Minibinder variants against the preprotein translocase subunit SecB

The target is the preprotein translocase subunit SecB from Companilactobacillus, and the sequence used here may cover only one domain of it. Its binding site combines a strand near the N-terminus with a helix from much later in the chain, along with the residues just beyond each.

Target sequence: MKLNGYSIKDLEYTKEKNRLEKYDSGFQYSPSVGVDFKENKSIVTLKISLKDGSSRFGVKLVIQGQFDISESLSKSGEDAIAEAMFVNGTAILFPYARSVISMITGLDSSSTVLLPTINTTELWENYSDKSKNNGK

The starting design is a minibinder of 80 residues: SMQFPPGMSKKESLSLIGLLVRMISRGGKEDRRSARRMAMLLRPILNQFEADNDLSDPEVQAMFDEVNAELSALEAELNQ

This is the structural model for those sequences.
Amino acid sequence: MKLNGYSIKDLEYTKEKNRLEKYDSGFQYSPSVGVDFKENKSIVTLKISLKDGSSRFGVKLVIQGQFDISESLSKSGEDAIAEAMFVNGTAILFPYARSVISMITGLDSSSTVLLPTINTTELWENYSDKSKNNGK
Amino acid sequence: SMQFPPGMSKKESLSLIGLLVRMISRGGKEDRRSARRMAMLLRPILNQFEADNDLSDPEVQAMFDEVNAELSALEAELNQ
């Protein structure tokens, strides 16, 4: 798989208490994947929400990556393709999301924040279960 | 010093800077001092973008001019 580009689809940084009340505590993230099996292309979307531990600020970010599906991967079943794009695409996008968050929080020198590590395999299991109505 | 995210296209980078300008402007209604500081730090980022990139593509030049104008207006508003 190959990342062709990424873009920031939405960005919020707020210190307003009324807006902060709508944030979940700590770090939240939610990947999603769309696959065009005819064109062998995929879009991976990573939504991030972060509320500072002292509730001084909140950040919301939507980052989206556009990927080519390699010829070898394209020969896999649709679930295997979607899993690879979800797991690997998120892992590829996450460093860029971390860079954007670091840049925003660095602009406000009282608020430097680093994103934690994530487990994309666990996220895929939860994501795919919802998509299949969890019939296991 | 602040690092600009790697791997973005020129248009995507300018779009991000524009989003940051509008975000700072909104926050300035709540915290003028913080907004002024953030705008001051964003200026060298935009200057570095201009120094590092070829803007000869008319669409890229137009996006740069718009973002730069928005940042300049924000700076002027915050320094009143």

Every structure and every effect on binding described here is predicted by computation rather than measured. Each variant adds a mutation to the baseline, meaning the best design so far, and is compared with it. The first baseline is the starting design, which cannot be placed on the target with confidence.

1. Predicted affinity for the target after L20->T, in the binder's first helix, is essentially unchanged. The mutation trades a greasy leucine for a smaller, partly polar threonine. Neither version has a dependable position on the target, so there are no contacts to compare, and the baseline keeps L20.

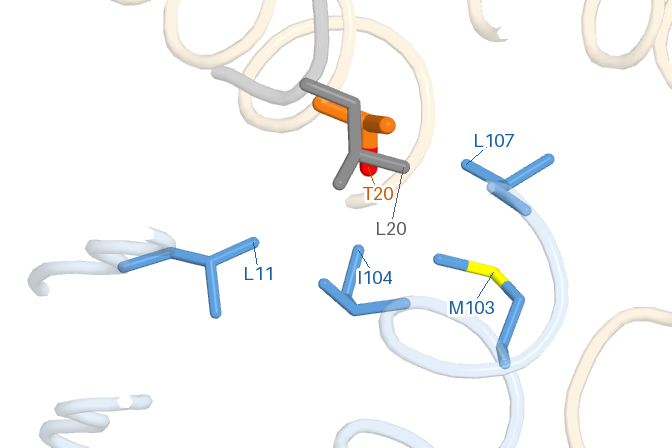
Binder L20->T with target L11, M103, I104 and L107, showing the old side chain in gray, the new one in orange and the target's residues in blue. These views use one predicted model apiece and draw its polar contacts as dashes; the text counts only contacts that most of the models share.

2. For M2->H, in the binder's N-terminal loop, predicted binding goes down. A flexible hydrophobic chain gives way to a polar ring, but the placement is uncertain before and after, so contacts cannot explain the decline. M2 stays.

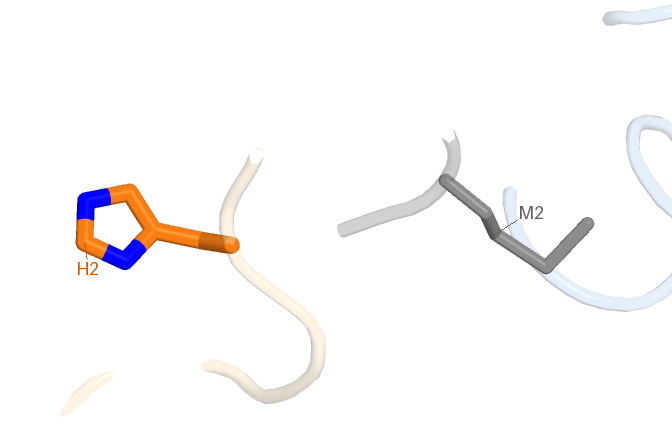
Binder M2->H, with the old binder overlaid on the new pose and no target residue near enough to draw.

3. With L16->A installed in the first helix, the design is expected to be an inferior binder. Alanine removes most of the leucine's hydrophobic surface. That may be the cost, although neither complex is reliable enough to show what the surface touches. The baseline keeps L16.

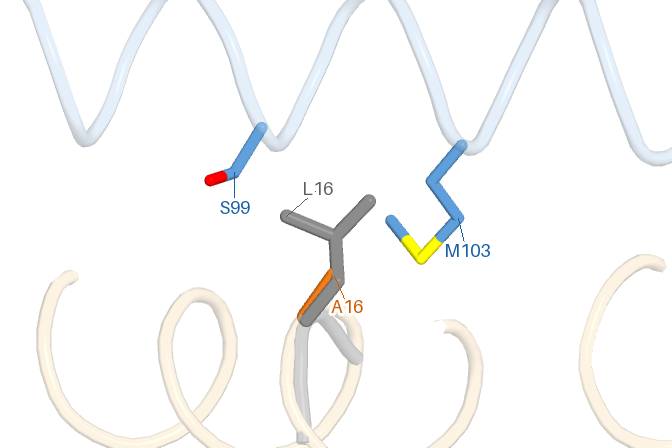
Binder L16->A with target S99 and M103, the old binder superimposed on the new pose.

4. Computed affinity after L41->N, in the binder's second helix, is greatly improved. The previously uncertain complex now takes a well-defined arrangement, in which N41 rests against target L107 and hydrogen-bonds to its backbone. A leucine side chain cannot make that bond, so the amide plausibly helps fix the binder at the end of the target helix, where backbone groups often lack partners. This variant becomes the baseline.

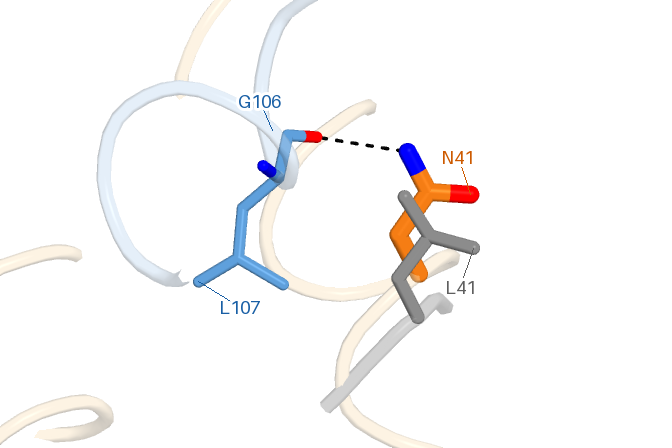
Binder L41->N beside target G106 and L107.

5. For R37->E, in the second helix, modelled binding stays put. R37 lies against target D108, forming a salt bridge with it and a hydrogen bond to its backbone, but also sits near the positive target K15. E37 instead hydrogen-bonds to the side chain and backbone of target S109, while approaching the negative D108. Each charge thus meets both a partner and a repulsion, which may explain the tie. R37 is retained.

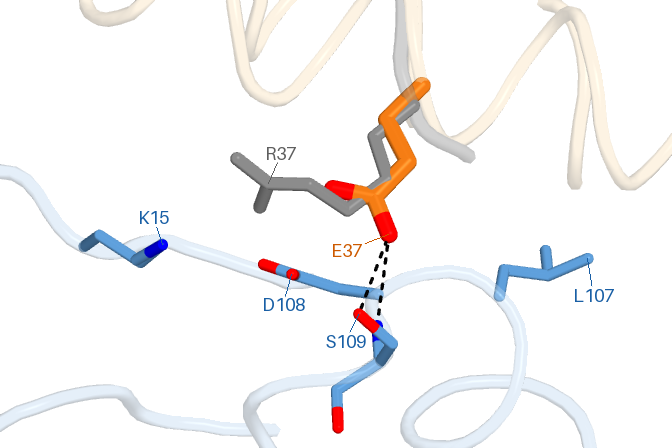
Binder R37->E among target K15, L107, D108 and S109.

6. With N41->M installed in the second helix, the design is predicted to be a far inferior binder. Methionine still leans on target L107 but cannot bond to its backbone. Contacts shift elsewhere too, and binder E30 loses its hydrogen bond to target T14. Since leucine and methionine both fare much worse than asparagine, the polar bond appears to matter more here than hydrophobic bulk. N41 stays.

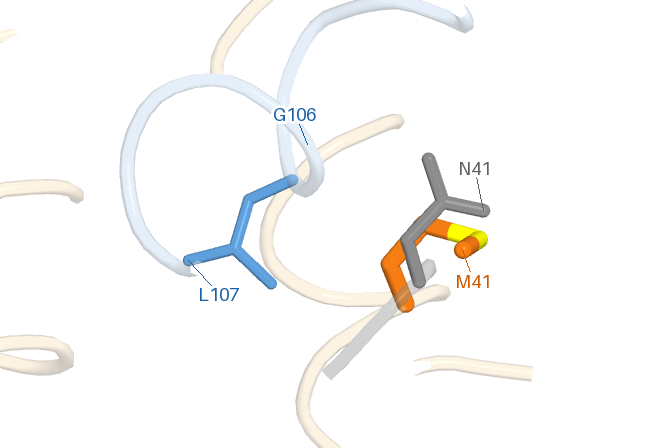
Binder N41->M next to target G106 and L107.

7. Predicted affinity after G27->V, in the first helix, is improved. Glycine hardly reaches target Y13, whereas valine sits against it. Elsewhere, binder S34 switches its hydrogen bond from target D108 to K15, and binder L42 gains contact with target L107. The likely benefit is a nonpolar partner for the aromatic ring, and replacing glycine may also steady the helix. V27 joins N41 in the baseline.

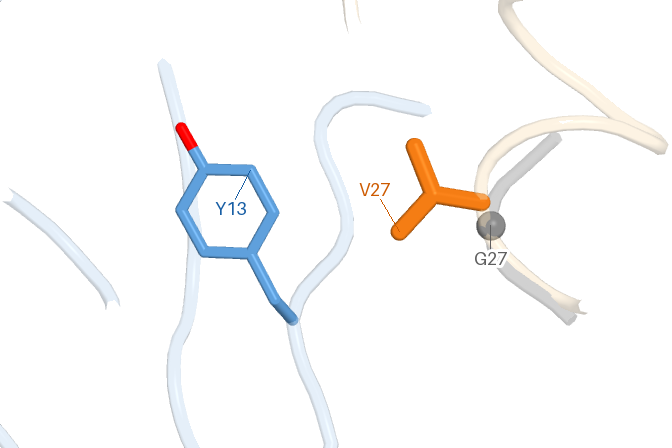
Binder G27->V with target Y13.

8. For P6->R, in the N-terminal loop, computed binding holds level. Proline only grazes target Y96, and the much longer arginine does no more. The added charge finds no partner, which fits the lack of effect. The baseline keeps P6.

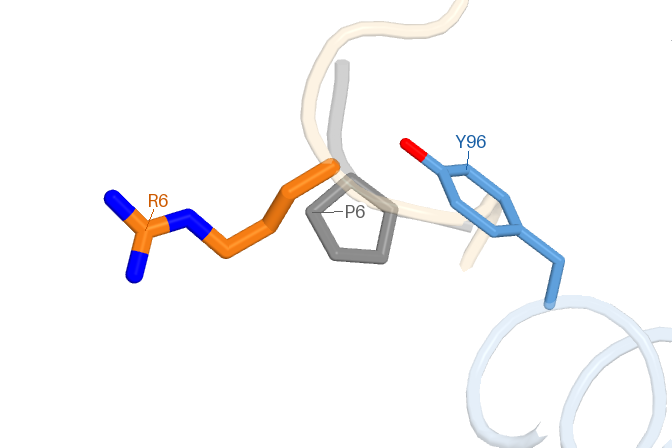
Binder P6->R near target Y96.

9. With L19->N installed in the first helix, the design is expected to be an equivalent binder. Asparagine lies against target I8 as leucine does, despite being polar. Binder D31 comes near the similarly charged target E16, and binder M2 loses contact with target L107, with no evident net cost. The mutation is not carried forward.

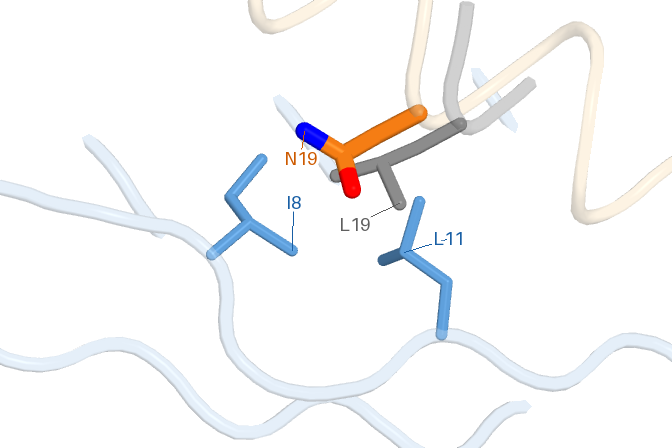
Binder L19->N beside target I8 and L11.

10. Modelled affinity after L19->A is about the same. The short alanine only brushes target I8 and L11, giving up leucine's closer fit against I8. Together with the asparagine variant, this suggests that binder position 19 contributes little even though it lies in the interface. L19 remains.

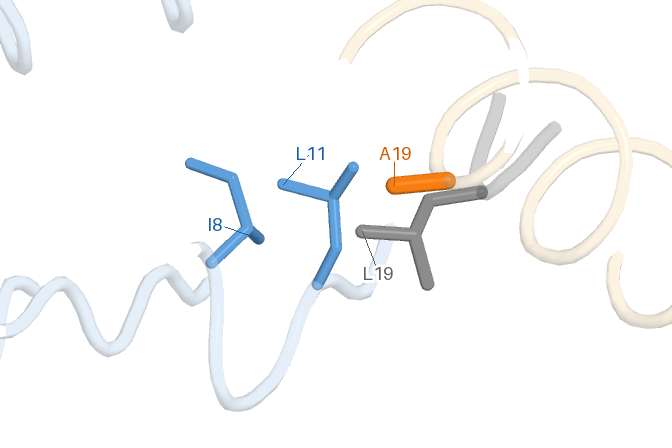
Binder L19->A beside target I8 and L11.

11. For L16->H, in the first helix, predicted binding goes down sharply. Leucine nestles among target I8, V100 and M103, bridging the strand and the helix. Histidine gives up that packing for a hydrogen bond to target Y6, apparently a poor exchange in such a hydrophobic spot. The earlier decline with alanine also fits a need for a substantial nonpolar side chain. L16 stays.

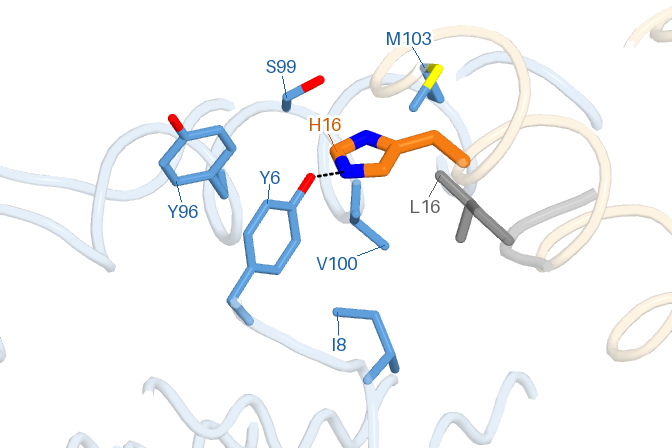
Binder L16->H among target Y6, I8, Y96, S99, V100 and M103.

12. With P6->Y installed in the N-terminal loop, the design is computed to bind about equally well. Like proline and arginine, tyrosine makes only glancing contact with target Y96, and the aromatic rings do not pack together. The side chain at this position seems to matter little, and P6 is kept.

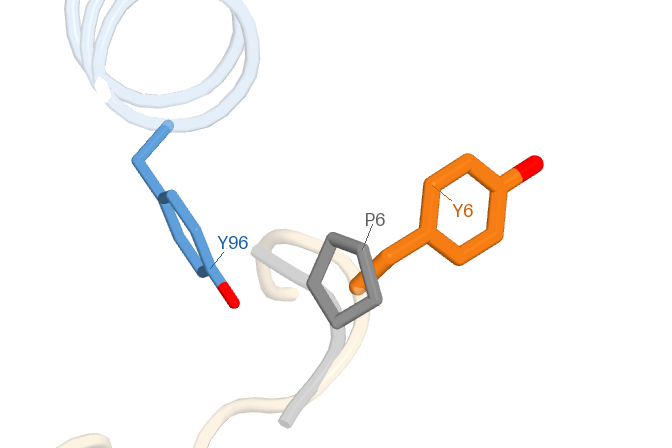
Binder P6->Y near target Y96.

13. Expected affinity after Q3->I, in the same loop, is effectively unchanged. Glutamine scarcely meets target M103, while isoleucine settles against it. The hydrophobic pairing is chemically reasonable, and the contacts do not explain why it brings no gain. The baseline retains Q3.

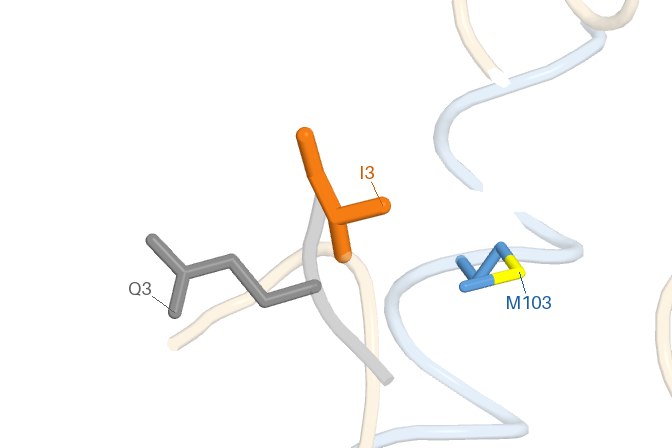
Binder Q3->I with target M103.

14. For L20->T, now made in the baseline carrying V27 and N41, predicted binding again stays put. Leucine contacts target L11, M103 and L107, whereas threonine contacts target I104. Binder E12 gains a hydrogen bond to the backbone of target Y6, while binder M2 and F4 lose their packing against target G106 and M103, respectively. The interface seems able to rearrange around the smaller residue. L20 is kept.

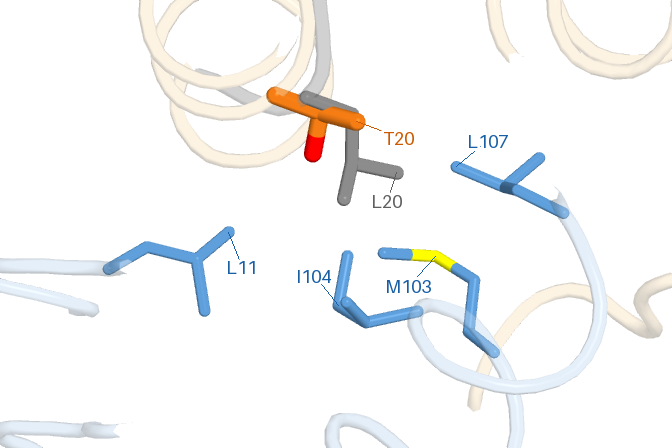
Binder L20->T among target L11, M103, I104 and L107.

15. With M38->R installed in the second helix, the design is expected to be a much poorer binder. Methionine fits among target Y13, L107 and D108. Arginine keeps those neighbours and adds a salt bridge to D108, plus hydrogen bonds to Y13 and the backbone of target I104. However, it brings positive charge close to target K15, which loses its hydrogen bond with binder S34, and the salt bridge from binder E30 to target R19 also disappears. Accommodating a large charged group here probably costs more than the new bonds return. M38 stays.

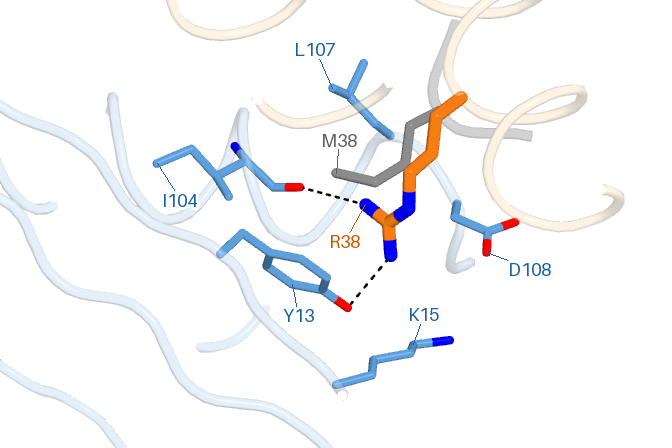
Binder M38->R with target Y13, K15, I104, L107 and D108.

16. Computed affinity after I24->L, in the first helix, is about unchanged. Isoleucine just skims target L107, and leucine makes no consistent contact with the target. A conservative swap at so marginal a position presumably leaves little to gain or lose. I24 remains.

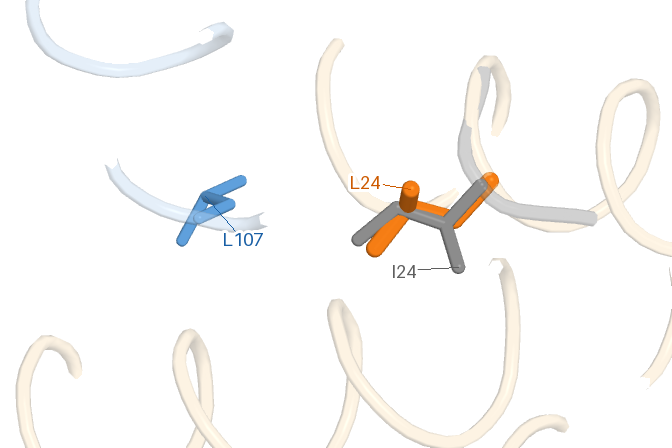
Binder I24->L with target L107.

17. For M38->F, in the second helix, modelled binding falls steeply. Phenylalanine touches target Y13, L107 and D108 just as methionine does, but binder V27 no longer lies against Y13 and binder S34 loses its hydrogen bond to target K15. Hydrophobicity alone is evidently not enough. Both the rigid ring and the larger arginine may crowd a space that suits a slim, flexible methionine. The baseline keeps M38.

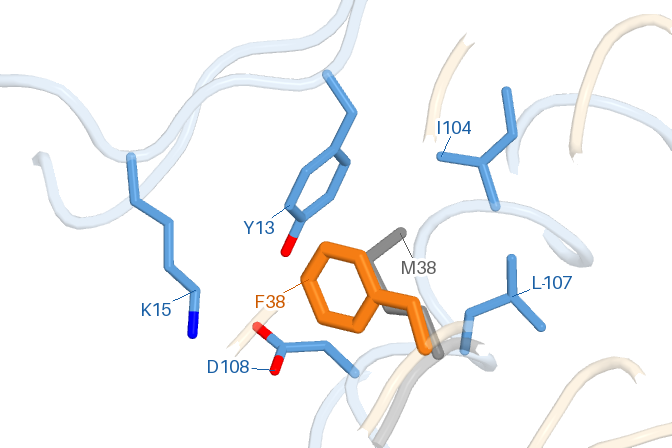
Binder M38->F with target Y13, K15, I104, L107 and D108.

18. With F4->L installed in the N-terminal loop, the design is predicted to be a superior binder. Phenylalanine presses against target M103, which leucine touches only lightly, and binder L42 also eases away from target L107. These reduced contacts do not account for the gain. A smaller side chain might let the loop settle more comfortably, but that is conjecture. L4 is carried into the baseline.

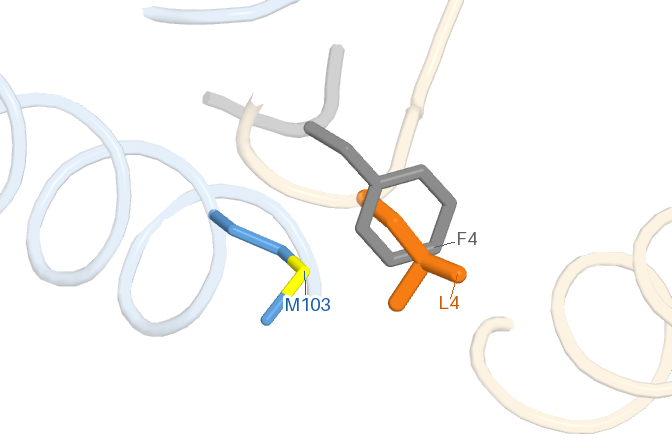
Binder F4->L near target M103.

19. Predicted affinity after L42->W, in the second helix, is reduced. Leucine is at the limit of contact with target L107, whereas tryptophan lies against both target M103 and L107, and binder S34 gains a hydrogen bond to target D108. The added contacts leave the decline unexplained, though the bulky ring may be awkward to accommodate. L42 stays.

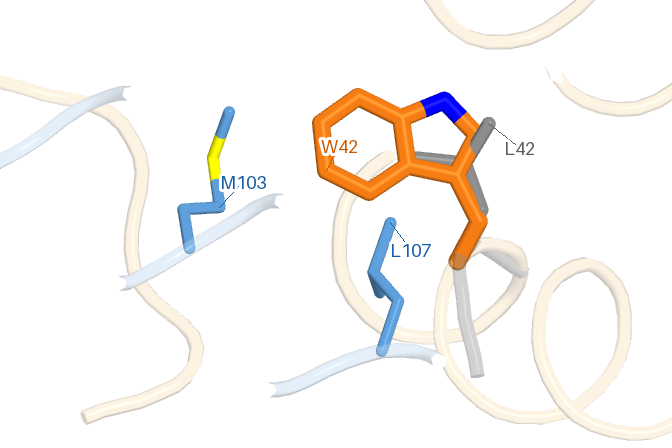
Binder L42->W beside target M103 and L107.

The best design overall is variant 18, which carries F4->L, G27->V and L41->N. It is predicted to bind far better than the starting design, and its interface is modelled with confidence.

Final sequence: SMQLPPGMSKKESLSLIGLLVRMISRVGKEDRRSARRMAMNLRPILNQFEADNDLSDPEVQAMFDEVNAELSALEAELNQ

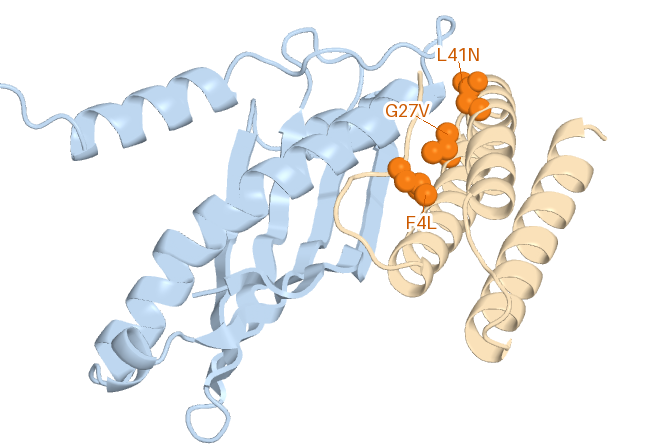
The whole final complex, with the target in pale blue, the binder in pale orange and the side chains that differ from the start as orange spheres.

Against this target, the predictions favor a hydrophobic face spanning the strand and the helix, with polar anchors around it. The strongest preferences are at binder positions 41, 38 and 16. Position 41 favors asparagine, whose amide bonds to the backbone of target L107. Position 38 favors a flexible, uncharged methionine among target Y13, L107 and D108, and position 16 favors leucine against target I8 and M103. Valine at 27 helps, probably by covering target Y13, and leucine is preferred to phenylalanine at 4.

In the final model, binder M23 extends the hydrophobic face across target L11, Y13 and I104, while binder M2, P5 and M8 lay the loop against the target. Binder R26 bonds to the backbone of target L11, binder E30 to target T14 and R19, and binder S34 to target K15. Of these positions only 2 is varied, so the importance of the others is inferred from structure alone. Binder positions 3, 6, 19, 20, 24 and 37 tolerate the mutations tried, without benefiting from them.

The predictions disfavor leucine or methionine at binder position 41, arginine or phenylalanine at 38, alanine or histidine at 16, tryptophan at 42 and, on less certain structural grounds, histidine at 2. Across the site, they favor side chains that match the local space and polarity over those that simply add contacts.